This target presents an awkward chemical problem. The binding site is built mostly from helices and is largely greasy, with leucines, a phenylalanine, a valine and a proline. Polar and charged residues sit among them: asparagines, arginines, a glutamate and an aspartate. A binder has to cover the oily surface without leaving its own charges stranded there, and still give the polar groups something to bond with.

The target was a DUF4116 domain-containing protein from Bacteroides ovatus, possibly one domain of it. The binder was a nanobody, numbered here simply by position along the chain.

Target sequence: MEFKLISFIRDGLQNFFVRRNPNLIERMNHPCETAQFIAVRRNPLLIGSINNPTEKVQSEVIKNNPGLITLLDEPCEAAQYIAISNDPFVLSLIDTTEDVRLAAIKSNPENIKFITEPSERIQLAAVRQDPKVLLYIDNASEKVQLVAERRSLHMYSFKDQDVSKVGEMNQSAFLMNPVQSSKMSNEKSINKDISLSL

Starting binder sequence: EVQLVESGGGLVQAGESLRLSCAASGSIAGFYYVGWYRQPPGKQREGVAAILLGDSIVYAESVKGRFAISKANAKNTVYLQMNSLRPEDTAVYYCKVDDVVNKYWGQGTQVTVSS

Predicted structure:
Amino acid sequence: MEFKLISFIRDGLQNFFVRRNPNLIERMNHPCETAQFIAVRRNPLLIGSINNPTEKVQSEVIKNNPGLITLLDEPCEAAQYIAISNDPFVLSLIDTTEDVRLAAIKSNPENIKFITEPSERIQLAAVRQDPKVLLYIDNASEKVQLVAERRSLHMYSFKDQDVSKVGEMNQSAFLMNPVQSSKMSNEKSINKDISLSL
Amino acid sequence: EVQLVESGGGLVQAGESLRLSCAASGSIAGFYYVGWYRQPPGKQREGVAAILLGDSIVYAESVKGRFAISKANAKNTVYLQMNSLRPEDTAVYYCKVDDVVNKYWGQGTQVTVSS
């Protein structure tokens, strides 16, 4: 419970100056949250000029303008979730936390194609949901491949029928790399000798 | 390795229009942020307009409705159409483009709006 009156007066002065010239936020070492809101509501591009913007300010700006996430040096997880939900290509453009990556995979396992060198945890989460996404994972470990194969077998042996396509379906779907495997990430075209399963 | 050259600045009367161009030496299709900034005399550089990831557009409130940003990927060019110019729009205007690795700035073009 420090100097609340002094802080109130200082915050009032920051708000006054930023209302007159929002660009002054750039010169403030520790702008109060209200001054930050005043600045970014007048010019959302100022988000890149605020030192350590608060989570609430980041979340509002990114909710309204998801692409502005690339102006943030260290975006908070809330802003990461918002921007990636709007366009998962953001996964290729910014550093993201493992929890955010897992949430993106839970939302759509195909999002792994935007994650450069995903951890084994991310790879396993993705192939457990949809074994076909194994084709987006370069140099998948034997463990990841086995999990994808087992998941594919589960899908085809749901009923008590003869399993005539078990191995081939896994490997055919996986090995027929999607024809659209280009983008800025390190994804490579799968070789024509595609025999690795799904 | 990308160079940006702005053009289209000059002296105009209040209420007139100018169109700024920013020609890039390389393809702009891979840039995920394309923006125009300005530095008024004796003031800090401020953001004016930007085209963001997914081609969404943001404007500073002071120019919304008067300025329009656009790009032509085939021409490797970014434009700023400035209508209903006011003396307070007087500034050096810069284009900026960002890719995953690099941020590039133009050299700037002077816009002067007399009353």

Nothing here was measured in a laboratory: a model predicted the structures, and its own score for the interface was used to call each effect.

In the starting model, the binder's first two loops did most of the greasy work. Tyr32 lay against the target's Phe89 and Leu93, and Tyr33 against Leu45 and Leu71. In CDR2, Leu52 met Gly67 and Leu68, Leu53 met Asp87, Phe89 and Leu93, and Val58 met Pro44 and Leu45. The framework handled polar partners: Glu46 hydrogen-bonded to the target's Asn23, Gly47 used its backbone to bond Asn43, and Glu61 formed a salt bridge with Arg42.

## Round 1: Val100 to Gly

We began in CDR3, the third loop, where the binder's Val100 made only slight contact with the target's Ser92 and Leu93. The substitution removed its side chain altogether.

Binding with Val100 to Gly was predicted to worsen, by a large margin, so the starting design remained the working design. The model no longer settled on a reliable placement, leaving no new contacts to read. A plausible reason is that glycine has no side chain to offer Leu93 and also makes a loop more flexible.

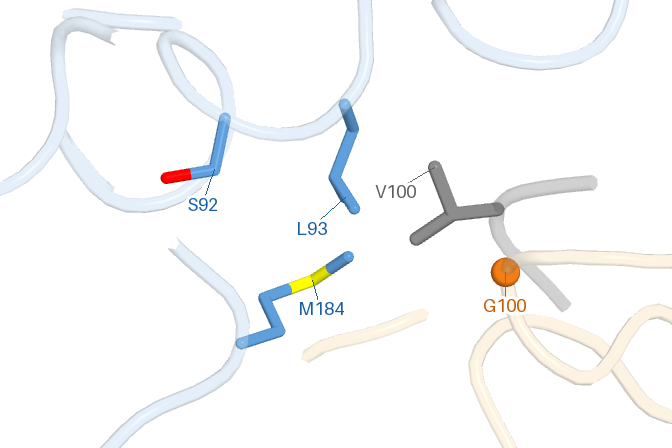
Val100 to Gly, with the old side chain gray, the new residue orange and the target's Ser92, Leu93 and Met184 blue. In every panel, a dashed line is a polar contact in that particular model; the description keeps to bonds found in a majority of the models.

## Round 2: Asp98 to Met

Asp98, also in CDR3, came only lightly near the target's Leu71. The substitution exchanged a negative charge for a long, greasy side chain.

Carrying Asp98 to Met, the binder was predicted to attach to the target more firmly, a plain gain, and Met98 was carried forward. The new residue made light contact with Thr70 and Leu71, while Tyr32 picked up Thr70 and let go of Phe89. Probably a greasy side chain simply suits Leu71 better than a charge does.

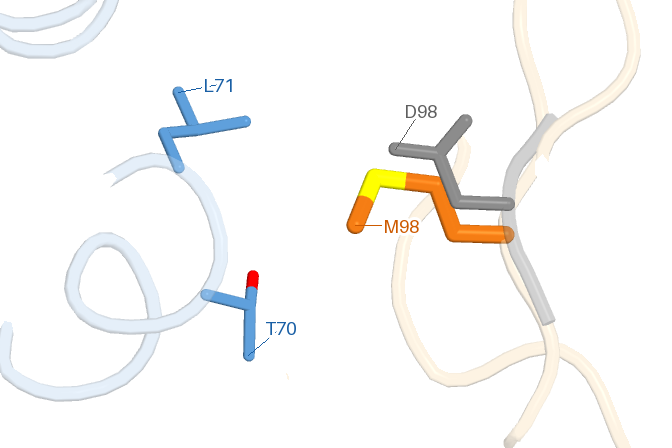
Asp98 to Met beside the target's Thr70 and Leu71.

## Round 3: Tyr32 to Leu with Leu53 to Ile

Two greasy contacts changed together. In the working design, Tyr32 in CDR1 rested on the target's Thr70 and Leu93, and Leu53 in CDR2 on Asp87 and Phe89.

For this binder, Tyr32 to Leu with Leu53 to Ile was predicted to hinder binding, and severely. The working design stayed put. No dependable pose emerged. Both replacements are greasy, so greasiness alone was apparently not enough; the lost aromatic ring may have mattered, but the pair can't be separated.

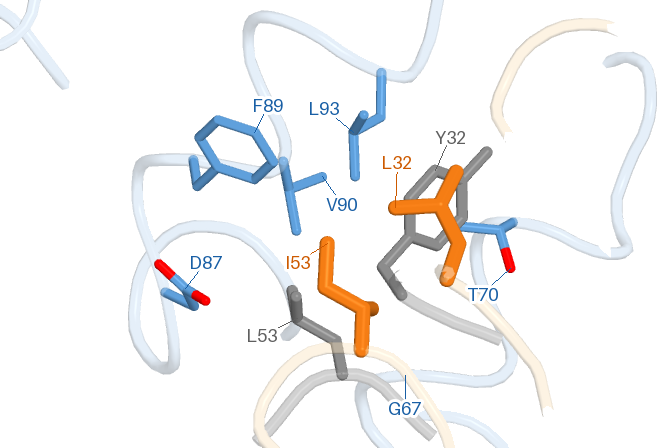
Tyr32 to Leu and Leu53 to Ile near target residues including Thr70, Asp87, Phe89 and Leu93.

## Round 4: Tyr33 to Thr

Next came Tyr33 in CDR1, which lay against the target's Leu71. Threonine is much smaller and has no ring.

The Tyr33 to Thr variant, set against the working design, was predicted to be a far weaker binder of the target, and it was dropped. The model lost its grip on the binding arrangement. Threonine probably offers too little surface to cover Leu71.

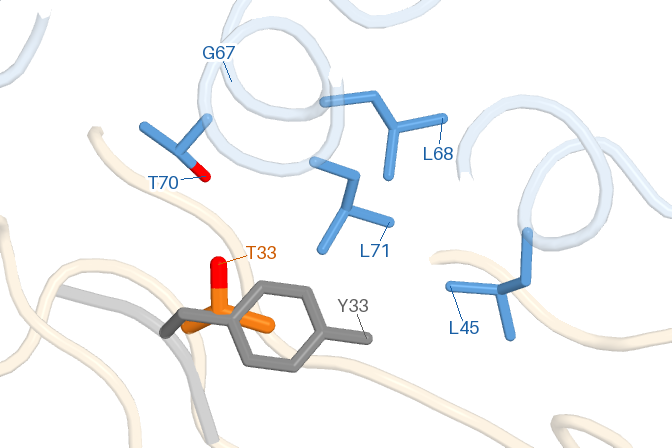
Tyr33 to Thr, laid onto the earlier pose, near the target's Leu45, Thr70 and Leu71.

## Round 5: Tyr32 to Phe

This was a delicate test at Tyr32, still touching the target's Thr70 and Leu93. Phenylalanine keeps the ring and loses only the hydroxyl.

The entry for Tyr32 to Phe carried a predicted verdict of impaired binder, by a plain rather than a large margin. Tyr32 was kept. Phe32 still met Thr70 and Leu93, and Val58 gained Asn65. The listed contacts therefore don't account for the loss; the missing hydroxyl is the obvious suspect, though no hydrogen bond from it had been seen.

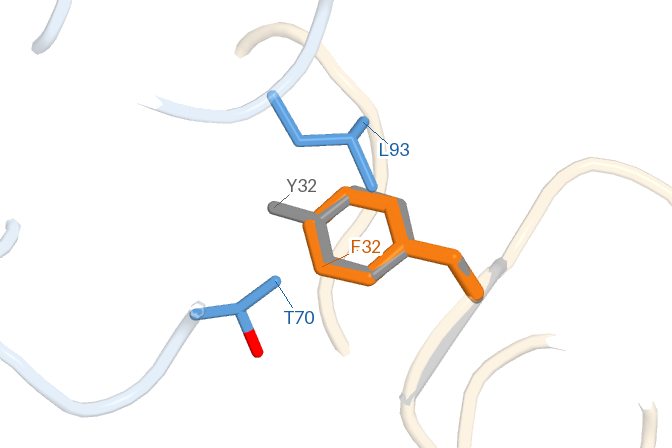
Tyr32 to Phe against the target's Thr70 and Leu93.

## Round 6: Ala50 to Leu with Leu52 to Tyr

Both substitutions fell in CDR2, and both added bulk. Ala50 lightly touched the target's Leu45, while Leu52 lay on Gly67 and Leu68.

The short version for Ala50 to Leu with Leu52 to Tyr: likely much worse binding, as predicted. The working design was unchanged. No trustworthy pose was left to inspect. Crowding is a reasonable guess, since both side chains grew, but either one could have been to blame.

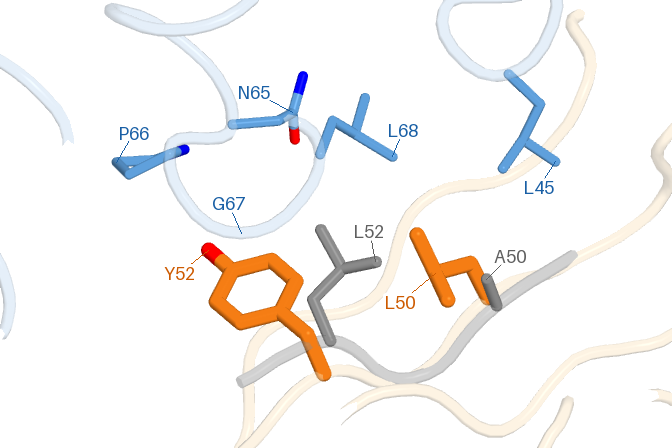
Ala50 to Leu and Leu52 to Tyr, laid onto the earlier pose, near the target's Leu45, Gly67 and Leu68.

## Round 7: Tyr32 to Asp with Tyr33 to Lys

Here both CDR1 tyrosines were replaced by charged residues. Tyr32 had covered the target's Thr70 and Leu93, and Tyr33 had covered Leu71.

Binding with Tyr32 to Asp and Tyr33 to Lys was predicted to worsen dramatically, and neither was kept. The model found no convincing placement. Putting charges where rings had met leucines likely costs more than it returns.

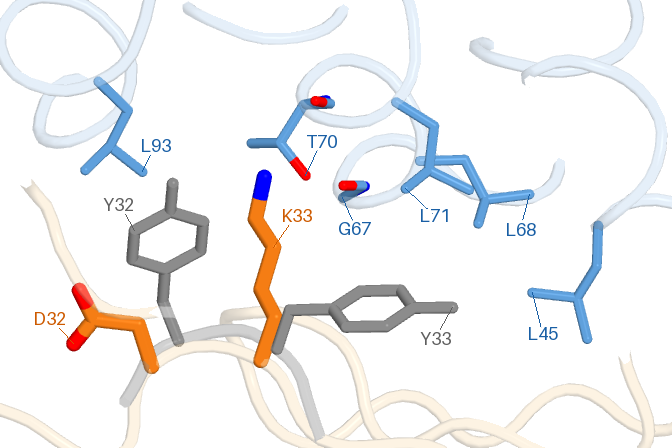
Tyr32 to Asp and Tyr33 to Lys, laid onto the earlier pose, near target residues including Thr70, Leu71 and Leu93.

## Round 8: Leu53 to Trp

Leu53 in CDR2 sat against the target's Asp87 and Phe89. Tryptophan is greasy too, but far larger, and it can hydrogen-bond.

Carrying Leu53 to Trp, the binder was predicted to attach to the target much less firmly, so leucine stayed. Yet Trp53 looked busy: it hydrogen-bonded to Asp87 and touched Phe89, Leu93, Ile194 and Leu196. Val100, meanwhile, lost Leu93. The contacts don't explain so large a drop, though the tryptophan's bulk may have disturbed its surroundings.

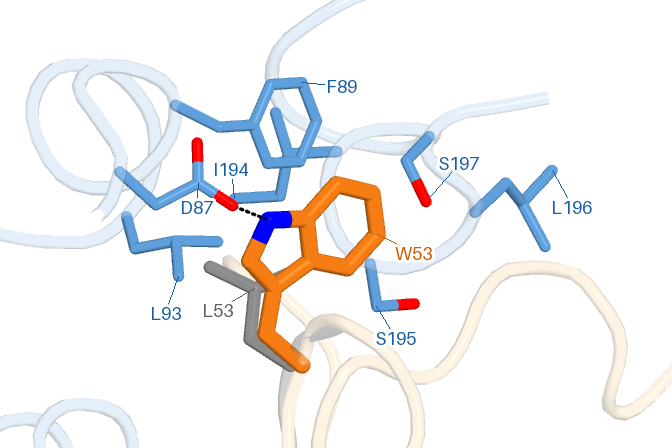
Leu53 to Trp, with the old binder laid onto the new pose, near target residues including Asp87, Phe89, Leu93, Ile194 and Leu196.

## Round 9: Tyr32 to Lys with Tyr33 to Pro

The CDR1 pair changed again. Tyr32 was touching the target's Thr70 and Leu93, Tyr33 its Leu71.

For this binder, Tyr32 to Lys with Tyr33 to Pro was predicted to hinder binding badly, and the working design carried on. Again, no firm pose appeared. Both rings were gone, and proline also restricts the backbone, so the loop itself may have changed shape.

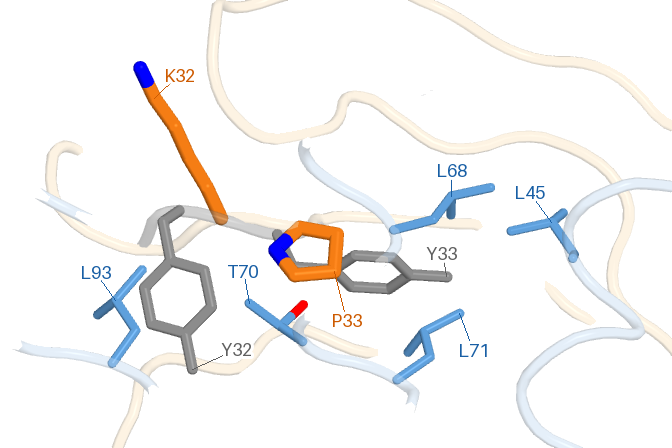
Tyr32 to Lys and Tyr33 to Pro, laid onto the earlier pose, near target residues including Leu45, Leu71 and Leu93.

## Round 10: Tyr32 to His with Tyr33 to Asn

These replacements were polar but gentler. Tyr32 still covered the target's Thr70 and Leu93, and Tyr33 still covered Leu71.

The Tyr32 to His, Tyr33 to Asn variant, set against the working design, was predicted to be a much weaker binder of the target. Both tyrosines were retained. The model couldn't commit to an arrangement. Histidine keeps a ring, but a more polar one, and asparagine has none; both are probably poor cover for leucine.

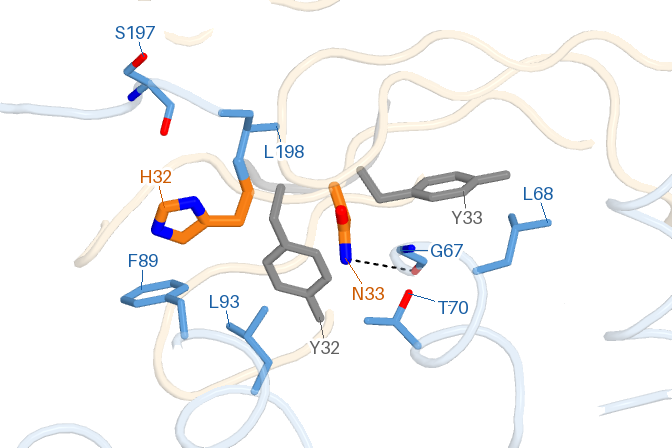
Tyr32 to His and Tyr33 to Asn near target residues including Thr70, Phe89 and Leu93.

## Round 11: Tyr33 to Asp

Now Tyr33, the residue against the target's Leu71, changed alone, to a short, negatively charged side chain.

The entry for Tyr33 to Asp carried a predicted verdict of badly impaired binder, and it went no further. No reliable contacts could be read. A charge facing Leu71 is the likely problem, and here no second substitution clouds the picture.

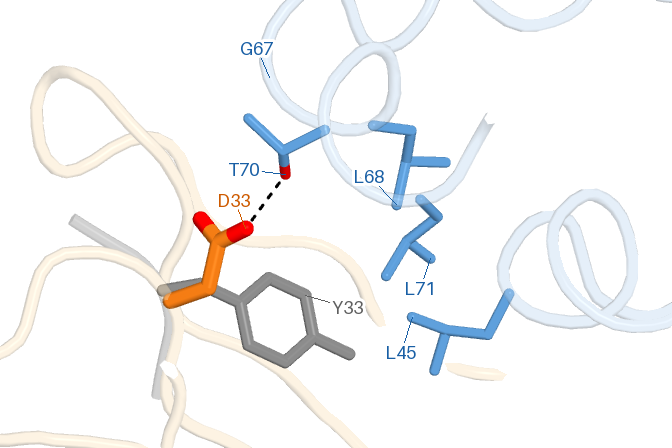
Tyr33 to Asp near target residues including Leu45, Thr70 and Leu71.

## Round 12: Tyr33 to Lys with Leu52 to Met

This round joined CDR1 to CDR2. Tyr33 met the target's Leu71, and Leu52 met Gly67 and Leu68.

The short version for Tyr33 to Lys with Leu52 to Met: likely far worse binding, by prediction. The working design stood. The pose dissolved once more. Lysine's charge is a sensible suspect beside Leu71, but methionine's share can't be judged from this pair.

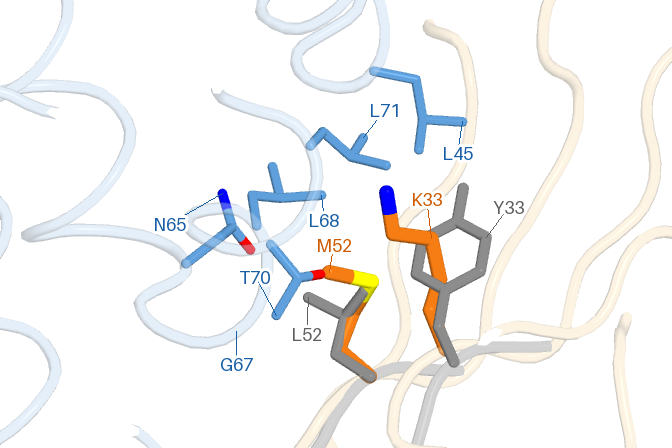
Tyr33 to Lys and Leu52 to Met, laid onto the earlier pose, near target residues including Gly67, Leu68 and Leu71.

## Round 13: Tyr33 to Val with Val58 to His

Tyr33 lay on the target's Leu71, and Val58, in CDR2, on Pro44 and Leu45. One substitution kept a greasy side chain but shrank it; the other brought in a polar ring.

Binding with Tyr33 to Val and Val58 to His was predicted to worsen by a large margin, so both original residues stayed. No pose could be relied on. Valine covers less than tyrosine, and histidine is less greasy than valine; either change might have done the damage.

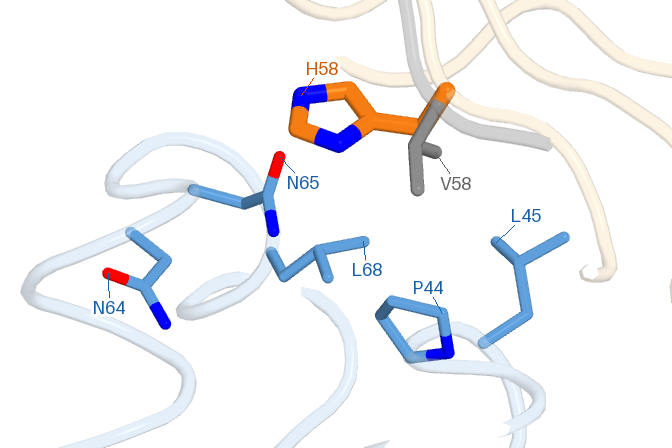
Val58 to His, laid onto the earlier pose, near target residues including Pro44, Leu45 and Asn65.

## Round 14: Leu52 to Ile

This was as conservative as substitutions get. Leu52 rested on the target's Gly67 and Leu68, and isoleucine has the same atoms, branched differently.

Carrying Leu52 to Ile, the binder was predicted to attach to the target far less firmly, and leucine was kept. The model gave no dependable arrangement. Since size and greasiness barely changed, side-chain shape is the likeliest reason.

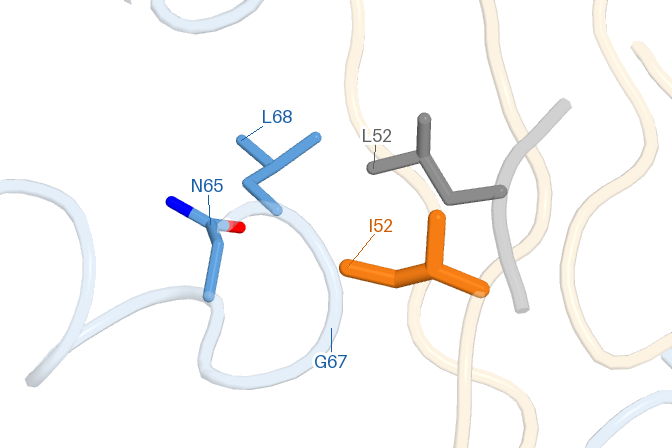
Leu52 to Ile near the target's Asn65, Gly67 and Leu68.

## Round 15: Tyr32 to Ser with Leu52 to Val

Both side chains shrank. Tyr32 had covered the target's Thr70 and Leu93, and Leu52 had covered Gly67 and Leu68.

For this binder, Tyr32 to Ser with Leu52 to Val was predicted to hinder binding severely, and neither was adopted. No settled pose remained. Lost greasy cover fits the result, though the two contributions can't be divided.

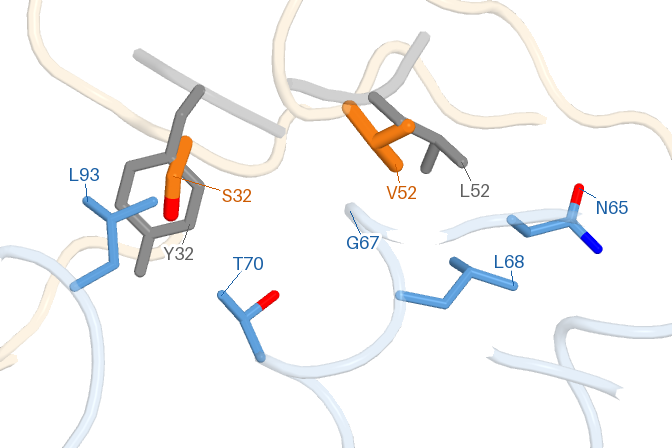
Tyr32 to Ser and Leu52 to Val near target residues including Gly67, Leu68, Thr70 and Leu93.

## Round 16: Tyr33 to Phe with Val100 to Ala

Tyr33 touched the target's Leu71, and Val100 touched Leu93. The first substitution removed only a hydroxyl; the second trimmed a small greasy side chain.

The Tyr33 to Phe, Val100 to Ala variant, set against the working design, was predicted to be a stronger binder of the target, by a plain margin. Both substitutions were carried forward. Phe33 touched Leu45 as well as Leu71, Ala100 kept Leu93, and Met98 now lay more fully on Leu71. Tyr32 swapped Thr70 for Phe89. A purely greasy ring probably suits two leucines, but the credit belongs to the pair.

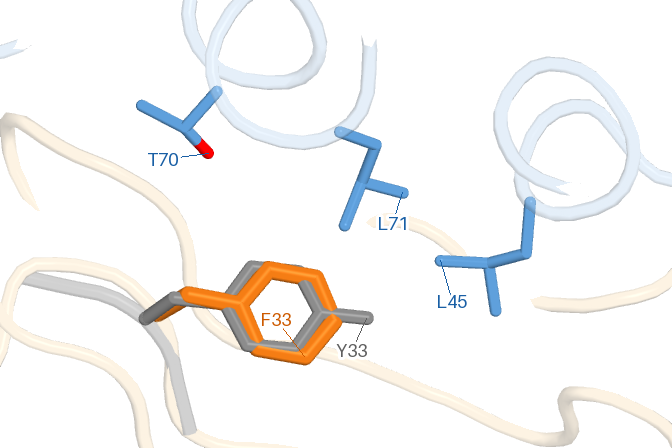
Tyr33 to Phe, with the old binder laid onto the new pose, near the target's Leu45, Thr70 and Leu71.

## Round 17: Leu52 to Ile with Ser56 to Gln

Isoleucine returned at position 52, where leucine met the target's Gly67 and Leu68, now on the updated working design. Ser56, also in CDR2, had no steady contact with the target, and glutamine gave it a longer reach.

The entry for Leu52 to Ile with Ser56 to Gln carried a predicted verdict of impaired binder, a plain loss, and neither was kept. Ile52 held Gly67 and Leu68, and the Gln56 side chain hydrogen-bonded to Asn86 and to the backbone of Gly67. But Leu53 lost Leu93, Val58 lost Leu45, and Tyr32 traded Phe89 for Thr70. The new polar bonds perhaps failed to repay that lost greasy contact.

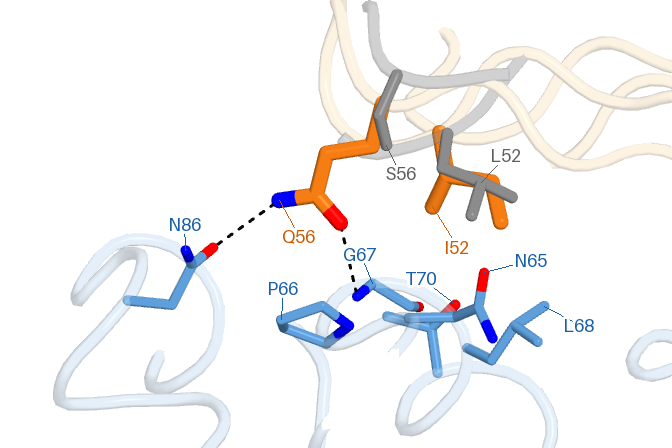
Leu52 to Ile and Ser56 to Gln near target residues including Gly67, Leu68 and Asn86.

## Round 18: Ala100 to Arg

Ala100 in CDR3 rested on the target's Leu93. Arginine is long and positively charged.

The short version for Ala100 to Arg: likely no real change, according to the prediction, so alanine stayed. Arg100 kept Leu93 and its side chain hydrogen-bonded to the backbone of Ser92. Val58 gained Asn65, but Met98 lost Thr70. Gains and losses may roughly have cancelled.

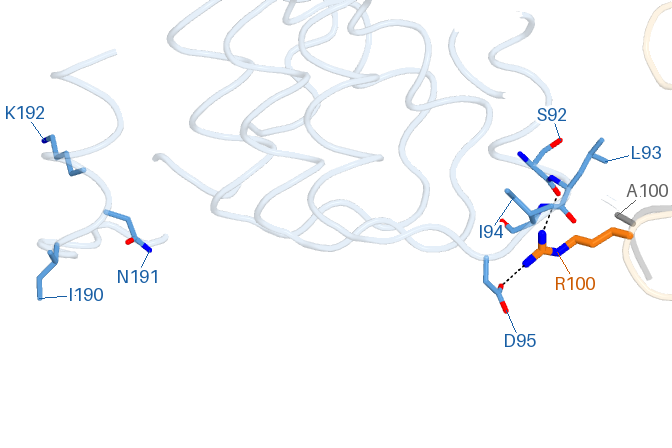
Ala100 to Arg near target residues including Ser92, Leu93 and Asp95.

## Where the design ended

The best design was the one from round 16, with three substitutions: Asp98 to Met, Tyr33 to Phe and Val100 to Ala. It was predicted to be far better than the start, with a confidently modelled interface.

Final binder sequence: EVQLVESGGGLVQAGESLRLSCAASGSIAGFYFVGWYRQPPGKQREGVAAILLGDSIVYAESVKGRFAISKANAKNTVYLQMNSLRPEDTAVYYCKVMDAVNKYWGQGTQVTVSS

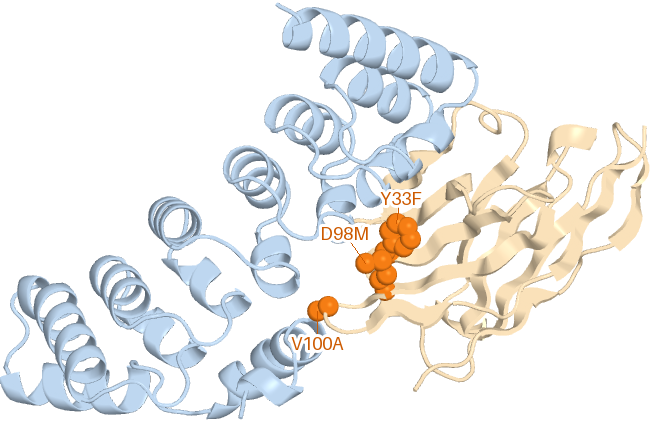
The whole final complex, with the target pale blue, the binder pale orange and the side chains that differ from the start shown as orange spheres.

## What this target wants from a binder

The predictions favor a greasy, closely fitted centre. At position 33, they favor an aromatic ring over the target's Leu45 and Leu71: threonine and aspartate each failed alone, while phenylalanine succeeded alongside Ala100. At position 32, tyrosine is the safest choice. Even phenylalanine cost something, and every other replacement came with a second change.

Position 52 favors leucine against Gly67 and Leu68; isoleucine alone was much worse, and greasiness doesn't make up for the wrong shape. Position 53 also favors leucine, near Asp87, Phe89 and Leu93, since tryptophan lost heavily despite its many contacts. Val58 is worth keeping on Pro44 and Leu45, though its only replacement was tested in a pair.

In CDR3, position 98 favors methionine over aspartate beside Leu71. Position 100 looks more tolerant: alanine and arginine scored alike, but glycine did badly in the starting design.

The framework's polar contacts were never tested, so keeping them is simply prudent: Glu61 with Arg42, Glu46 and Gln44 with Asn23, and Gly47 with Asn43. Above all, the predictions advise against charge at position 33, against shrinking its ring, and against assuming that more contacts mean a better binder.